A binder for this site on the tail fiber assembly protein faced a mixed chemical problem: covering exposed leucines on a helical surface while accommodating the polar and acidic side chains beside them. All structures and outcomes here were computed by prediction, not measured.

Target: MSSYALIKDKKVINTIVWAGPKDSPMDFGDGITYAEIPDDTGTNPSIGWGYEDSKFIEPPMTEEEIDDLKSQNISNNLSIKSSLIAEATQDVVPWQTKLLLGRKLTAAETEKLNEILDYIDALNIINANTDKSILWPVKP

Starting nanobody: QVQLQESGGGLVQAGGSLRLSCAASGNISSGLVMGWYRQAPGKEREFVAGILLIGTLYADSVKGRFTISRDNAKNTVYLQMNSLKPEDTAVYYCAAVVLRDLELYWGQGTQVTVSS

This is the structural model for those sequences.
């Protein structure tokens, strides 16, 4: 048993599980042909796809599909920004503790603190509410 | 540049409660770290409680009795003091750290007196 597309007017109108023309001959009706759907993971033809020259043709994205992709990209960008800021904020907690308790930082600690604060400032000015690719600052 | 205004001090009987407030204003950068210190007569100023960007800290002497909290929208920190003891009598100072400055900023203090 394999997956087959039923084709009319160069379009997939149905998909079926079928033993094939040799083992289970069938007449699908007027103007309906068939093509085996490959069981590899490269494509997954479904109803609404084109079929021409022995090839399945993926339909263009619908407006809903485009909008969903944009929403996903925005969500990912917002999540990345939030995660990077949270990570950097956690890194400075020991130095916040020292300063709140009235202790001094070493010169090396002060330099690193300022590098991390510069990184956080760079993250904060990035508008992550976008569907575009963002080049994120490199963590110091 | 940073101004700290405490309120809520006063006289209370042992076992009682008080809530201190500290409002921060001025040129406040994101990530303001705040806390409370106290100074009893004849003693050095000692740390009481702090609220960091992530997490809180308490002196051992106040754990379980005092709770620090923050209203980020108002840049205000609160110290809820329960089960007060005469040993808690002190001037309570609000403290804040602006990380870029590497300095503690201080309020003027508020007196808390716990009578036996």
């Amino acid at each position: 048993m394999s997956s087959y597309a039923l084709i009319k007017d160069k379009k997939v109108i149905n998909t079926i599980v079928w033993a094939g023309p040799k083992d289970s001959p069938m007449d699908f009706g007027d103007g309906i042909t068939y093509a085996e759907i490959p069981d590899d993971t490269g494509t997954n033809p479904s109803i609404g796809w084109g079929y021409e020259d022995s090839k399945f043709i993926e339909p263009p994205m619908t407006e809903e599909e485009i909008d969903d992709l944009k929403s996903q990209n925005i969500s990912n960008n917002l999540s990345i920004k939030s995660s990077l800021i949270a990570e950097a904020t956690q890194d400075v907690v020991p130095w916040q503790t020292k300063l709140l308790l009235g202790r001094k930082l070493t010169a090396a600690e002060t330099e690193k603190l300022n590098e991390i604060l510069d990184y956080i400032d760079a993250l904060n000015i990035i508008n992550a509410n976008t569907d575009k690719s963002i080049l994120w600052p490199v963590k110091p | 540049q940073v101004q700290l205004q405490e309120s809520g001090g006063g006289l209370v009987q042992a076992g009682g409660s008080l809530r201190l407030s500290c409002a921060a204003s001025g040129n406040i950068s994101s990530g303001l770290v705040m806390g409370w210190y106290r100074q009893a007569p004849g003693k050095e100023r000692e740390f009481v409680a702090g609220i960091l960007l992530i997490g809180t800290l308490y002196a051992d002497s106040v754990k379980g009795r005092f709770t620090i909290s923050r209203d980020n929208a108002k840049n205000t920190v609160y110290l809820q003091m329960n089960s007060l003891k005469p040993e808690d009598t002190a001037v309570y100072y609000c403290a804040a750290v602006v990380l870029r400055d590497l300095e503690l900023y201080w309020g003027q203090g508020t007196q808390v007196t716990v009578s036996s």

Numbering is sequential along each chain, not by an antibody scheme. Each variant was built on the running best, initially this nanobody.

## Variant 1

In the I54K+L99V+R100N variant, predicted recognition of the target was far poorer than in the running best. Binder I54 had rested against target T89 and Q90, and binder L99 against target Q96 and L117. Binder R100, in CDR3, had formed salt bridges with target D118 and D121, which neutral asparagine cannot do. That loss plausibly contributed, but no reliable structure emerged to show it.

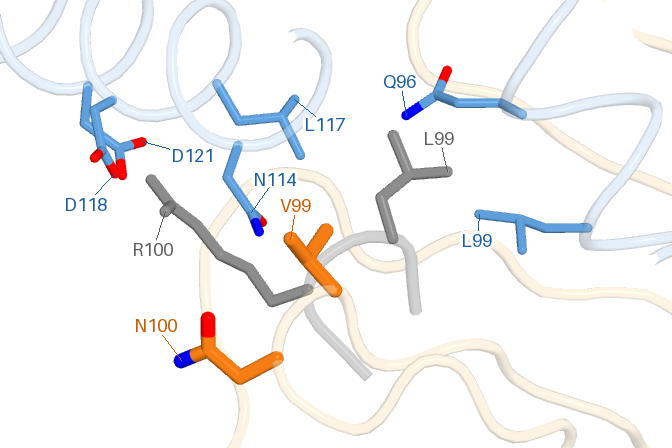
L99V+R100N near target Q96, L117, D118 and D121, with old side chains gray, new ones orange and target residues blue. Dashes in these pictures mark polar contacts in a single prediction; a bond that most other predictions lack is treated as absent in the text.

## Variant 2

When L99S+R100F was modeled, the complex was destabilized. Its geometry was uncertain, but serine offered less nonpolar surface to target L117, and phenylalanine no charge for the target's aspartates. Either could have mattered.

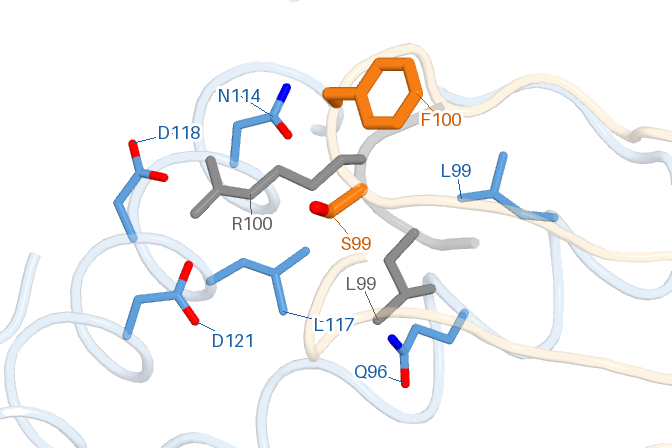
L99S+R100F near target Q96, L117, D118 and D121.

## Variant 3

For V97I+L104Y, the predicted call was better, and this variant became the running best. Binder I97 met target L99 and L100 as valine had, with an extra carbon to bury. Binder position 104 shifted from target L100 to target L99, where the tyrosine also hydrogen-bonded to the backbone. Elsewhere, contacts with target L100, L101 and L105 appeared, while others with target Q90 and L117 lapsed. Fuller coverage of the leucine patch may explain the gain.

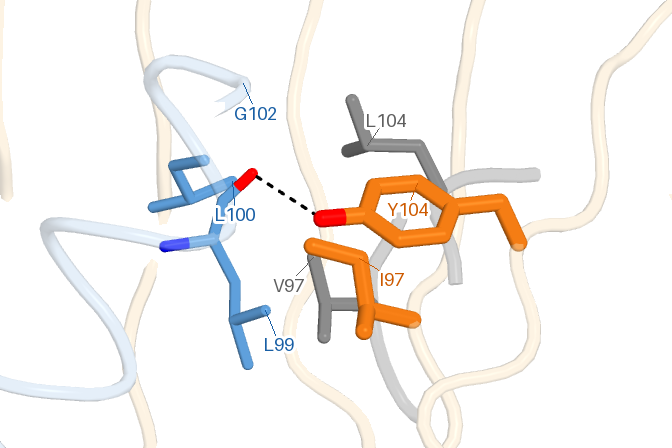
V97I+L104Y near target L99 and L100.

## Variant 4

The binder was modified through V33S+I54Y+Y104F, and its predicted affinity held about steady. Binder Y54 kept isoleucine's contact with target T89 and added packing and a hydrogen bond to target Q90. However, binder S33 lost valine's packing on target Q96 and L100, and binder F104 only grazed target L99. Gains and losses may have canceled, and nothing was carried forward.

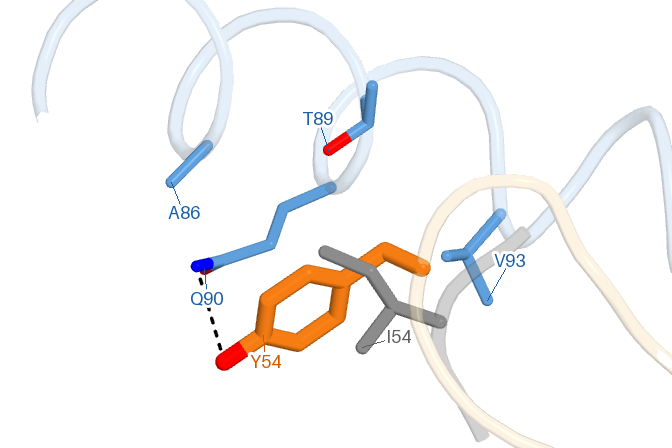
I54Y near target T89 and Q90.

## Variant 5

With G35Y+L57R+R100K+Y104I introduced, predicted affinity fell sharply, leaving no dependable pose. Binder G35 had lain just within reach of target L100, so tyrosine may have lacked room. Arginine brought charge to where binder L57 had covered target L101. Lysine preserved the charge facing the target's aspartates, but its own effect could not be separated.

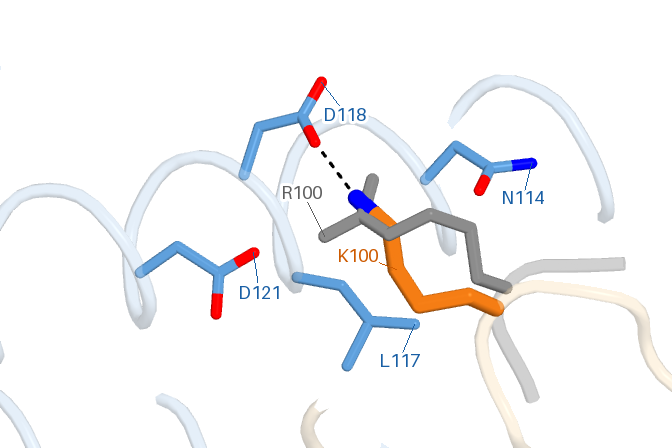
R100K near target L117, D118 and D121.

## Variant 6

In the G35Y+L57P variant, modeled recognition was far poorer than in the running best, and the binder could not be placed reliably. Tyrosine again may have crowded target L100. Proline, which restricts the backbone, may also have distorted the stretch of CDR2 facing target L101.

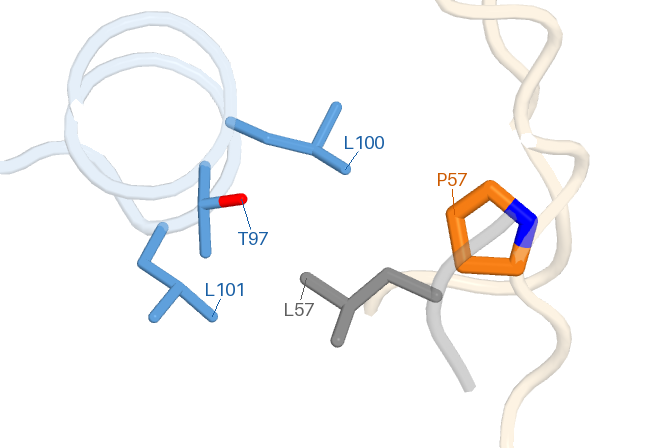
L57P near target T97, L100 and L101.

## Variant 7

When I28L+V33A+D101S+Y104T was modeled, the stability of the complex was essentially unaffected, and the running best stood. Binder positions 28 and 101 made no persistent contact before or after. Binder A33 kept target L100 but released target Q96, and binder T104 gave up tyrosine's packing and hydrogen bond at target L99. The tyrosine therefore appeared dispensable.

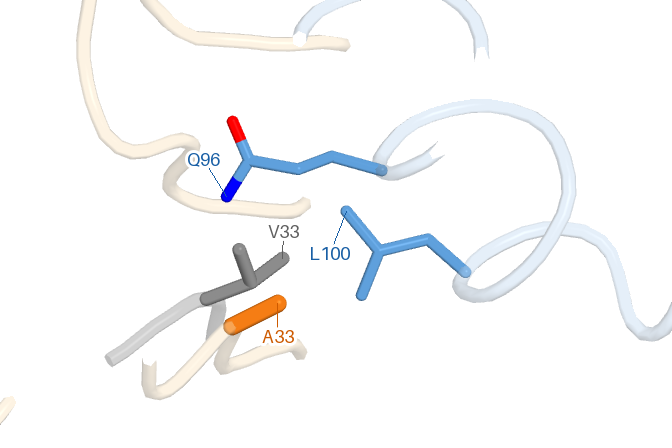
V33A near target Q96 and L100.

## Variant 8

For G50T+L57Y+I97T+L102V, the predicted call was far worse. Binder L57, I97 and L102 had together covered target L99, L100, L101 and L105, while binder G50 skimmed target L100. Without a trustworthy structure, crowding in CDR2 and reduced nonpolar surface in CDR3 both remained possible causes.

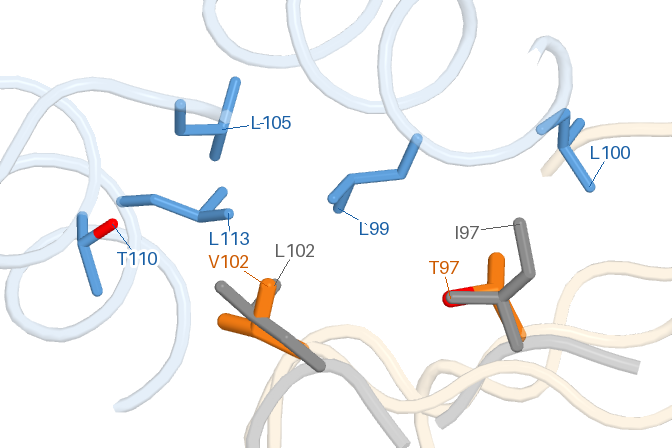
I97T+L102V near target L99, L100, L105 and T110.

## Variant 9

The binder was altered through G35K+I54T, and its expected affinity fell steeply. New contacts could not be assigned. Threonine reduced the nonpolar surface facing target T89, but tyrosine had been tolerated at binder position 54, so suspicion fell more on the long, charged lysine beside target L100.

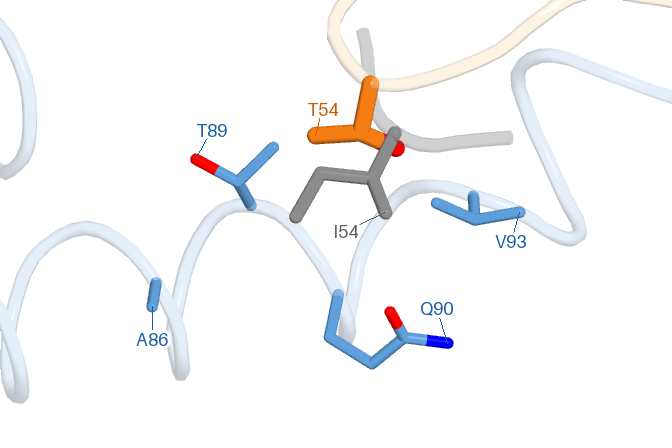
I54T near target T89, Q90 and V93.

## Variant 10

With L53P+R100W introduced, computed affinity fell greatly, and no clear binding mode remained. Binder L53 had held target Q96 through packing and a backbone hydrogen bond, which proline, lacking an amide hydrogen, could have disrupted. Tryptophan could not replace arginine's salt bridges with target D118 and D121.

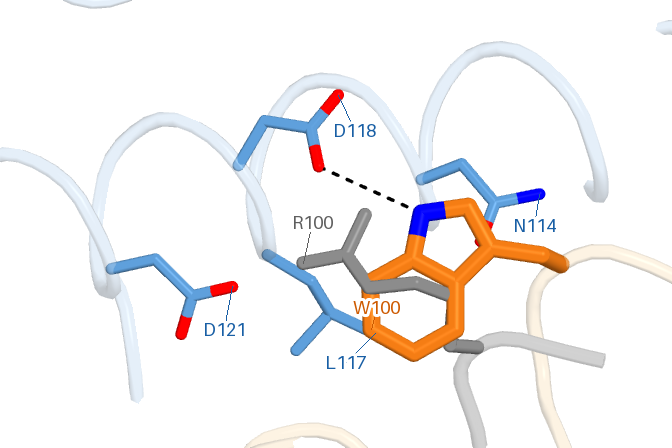
R100W near target L117, D118 and D121.

## Variant 11

In the I28L+L32F+L53F variant, predicted recognition improved over the running best, and all three substitutions were carried forward. Binder F53 retained leucine's packing and backbone hydrogen bond with target Q96, and also reached target T89, V92 and L117. Binder positions 28 and 32 had no lasting contact before or after, so the broad ring at 53 was a plausible, though unisolated, cause. Binder L99 also regained target L117, while some CDR3 packing on target L99 and L105 disappeared.

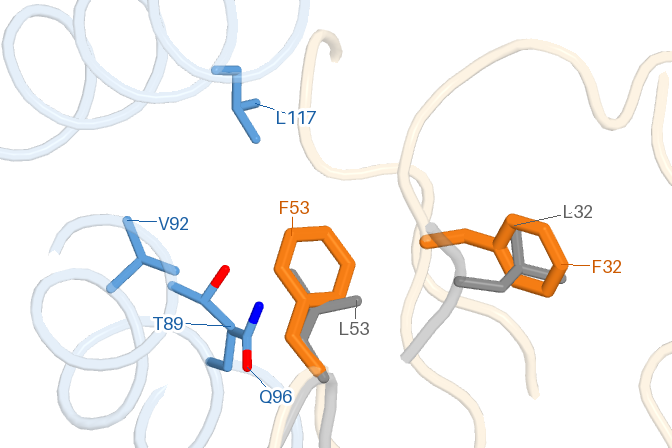
L32F+L53F with target T89, V92, Q96 and L117.

## Variant 12

When V33A+I54V+V98G+Y104T was modeled, the complex was stabilized, giving a new running best. Binder position 54 moved from target T89 to target Q90 and V93, and binder A33 kept both target Q96 and L100. Binder T104 lost the hydrogen bond to target L99, while binder position 98 still made no steady contact.

Elsewhere, binder L52 traded target L100 for target V93, binder F53 left target L117, and binder R100 hydrogen-bonded to target N114 instead of the target L117 backbone. The smaller side chains may have let the loops settle differently, but the contacts gave no single explanation.

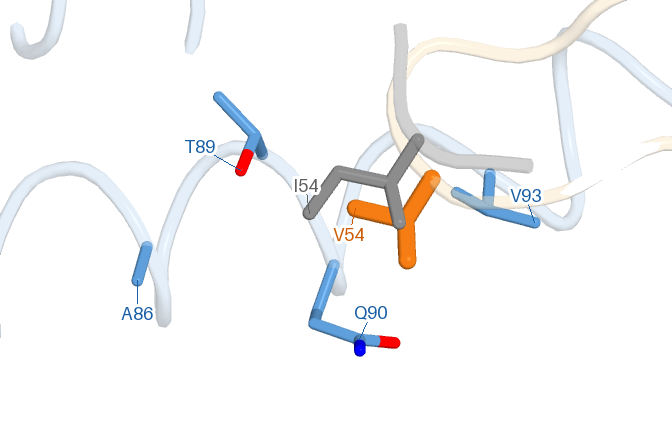
I54V near target T89, Q90 and V93.

## Variant 13

For M34F+L57W, the predicted call was far worse. Binder position 34 only brushed target L100 with either side chain. Binder W57 lost leucine's packing on target L101 and scarcely reached target T97. Neighboring contacts with target Q90, V93 and Q96 vanished, though one with target T89 appeared, suggesting that the added bulk disturbed the fit.

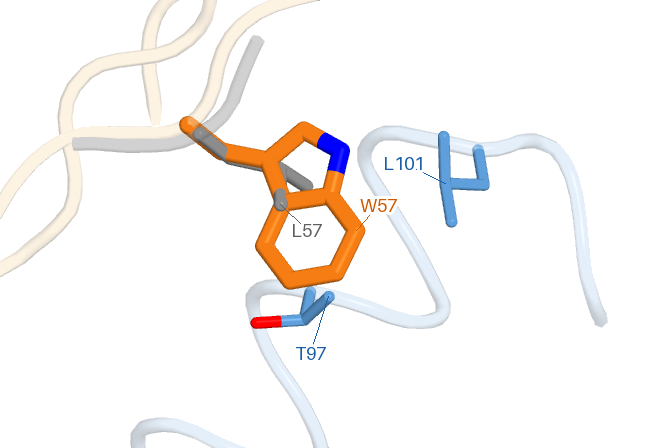
L57W near target T97 and L101.

## Variant 14

The binder was modified through S30Q+F32L+G50V+L52F, and its predicted affinity dropped sharply, with no credible pose. In the running best, binder S30 had grazed target L117, the binder F32 backbone had hydrogen-bonded to target Q96, and binder L52 had lain against target V93 and Q96. Enlarging binder positions 50 and 52 may have overfilled the space along this helix.

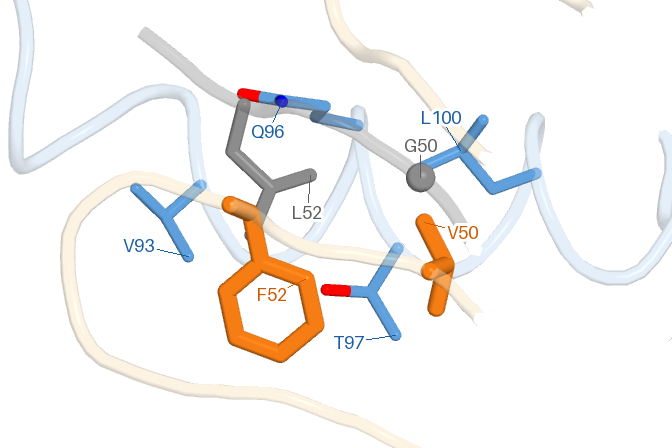
G50V+L52F near target V93, Q96 and L100.

## Variant 15

With I51T+F53G+L57I+L99M introduced, predicted affinity fell. Binder G53 kept the backbone hydrogen bond to target Q96 but lost all the ring's packing, and binder I57 lost target L101. Binder position 51 stayed marginal, while binder M99 kept target Q96 and exchanged target L117 for target L99 and L113. The CDR2 losses probably outweighed anything methionine added.

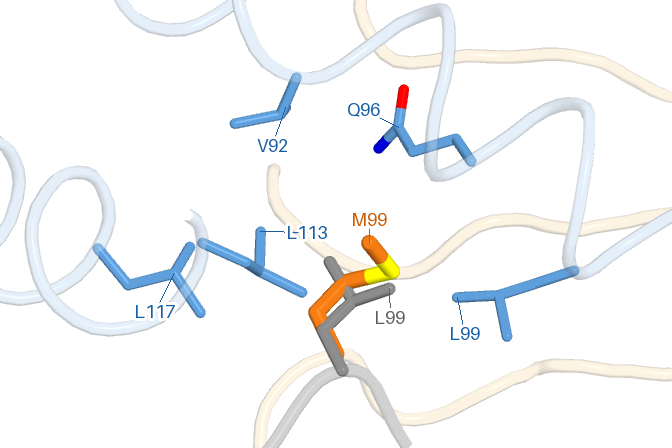
L99M near target Q96, L99, L113 and L117.

## What the target favored

The best design was variant 12, predicted to be far better than the start. Relative to that nanobody, it carried I28L+L32F+V33A+L53F+I54V+V97I+V98G+L104T.

Final nanobody: QVQLQESGGGLVQAGGSLRLSCAASGNLSSGFAMGWYRQAPGKEREFVAGILFVGTLYADSVKGRFTISRDNAKNTVYLQMNSLKPEDTAVYYCAAIGLRDLETYWGQGTQVTVSS

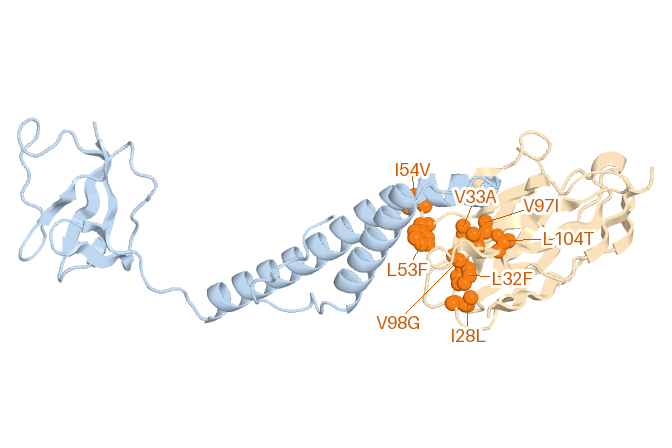
The whole final complex, with the target pale blue, the binder pale orange and side chains differing from the start as orange spheres.

The predictions favored a nonpolar cover for target L99, L100 and L101, supplied by binder F47, L57, I97 and L102, with binder Y37 hydrogen-bonding to the target L100 backbone. They favored enclosing target Q96 with binder A33, L52, F53 and L99, plus backbone hydrogen bonds from binder positions 32 and 53. An aromatic ring suited binder position 53, and arginine at binder position 100 complemented target D118 and D121. Binder positions 54 and 104 accepted several side chains.

Because substitutions always came in groups, the warnings are inferences. The predictions favored keeping binder G35 and G50, and disfavored variants that replaced binder L57 or R100, put proline into CDR2, or stripped the side chain from binder position 53.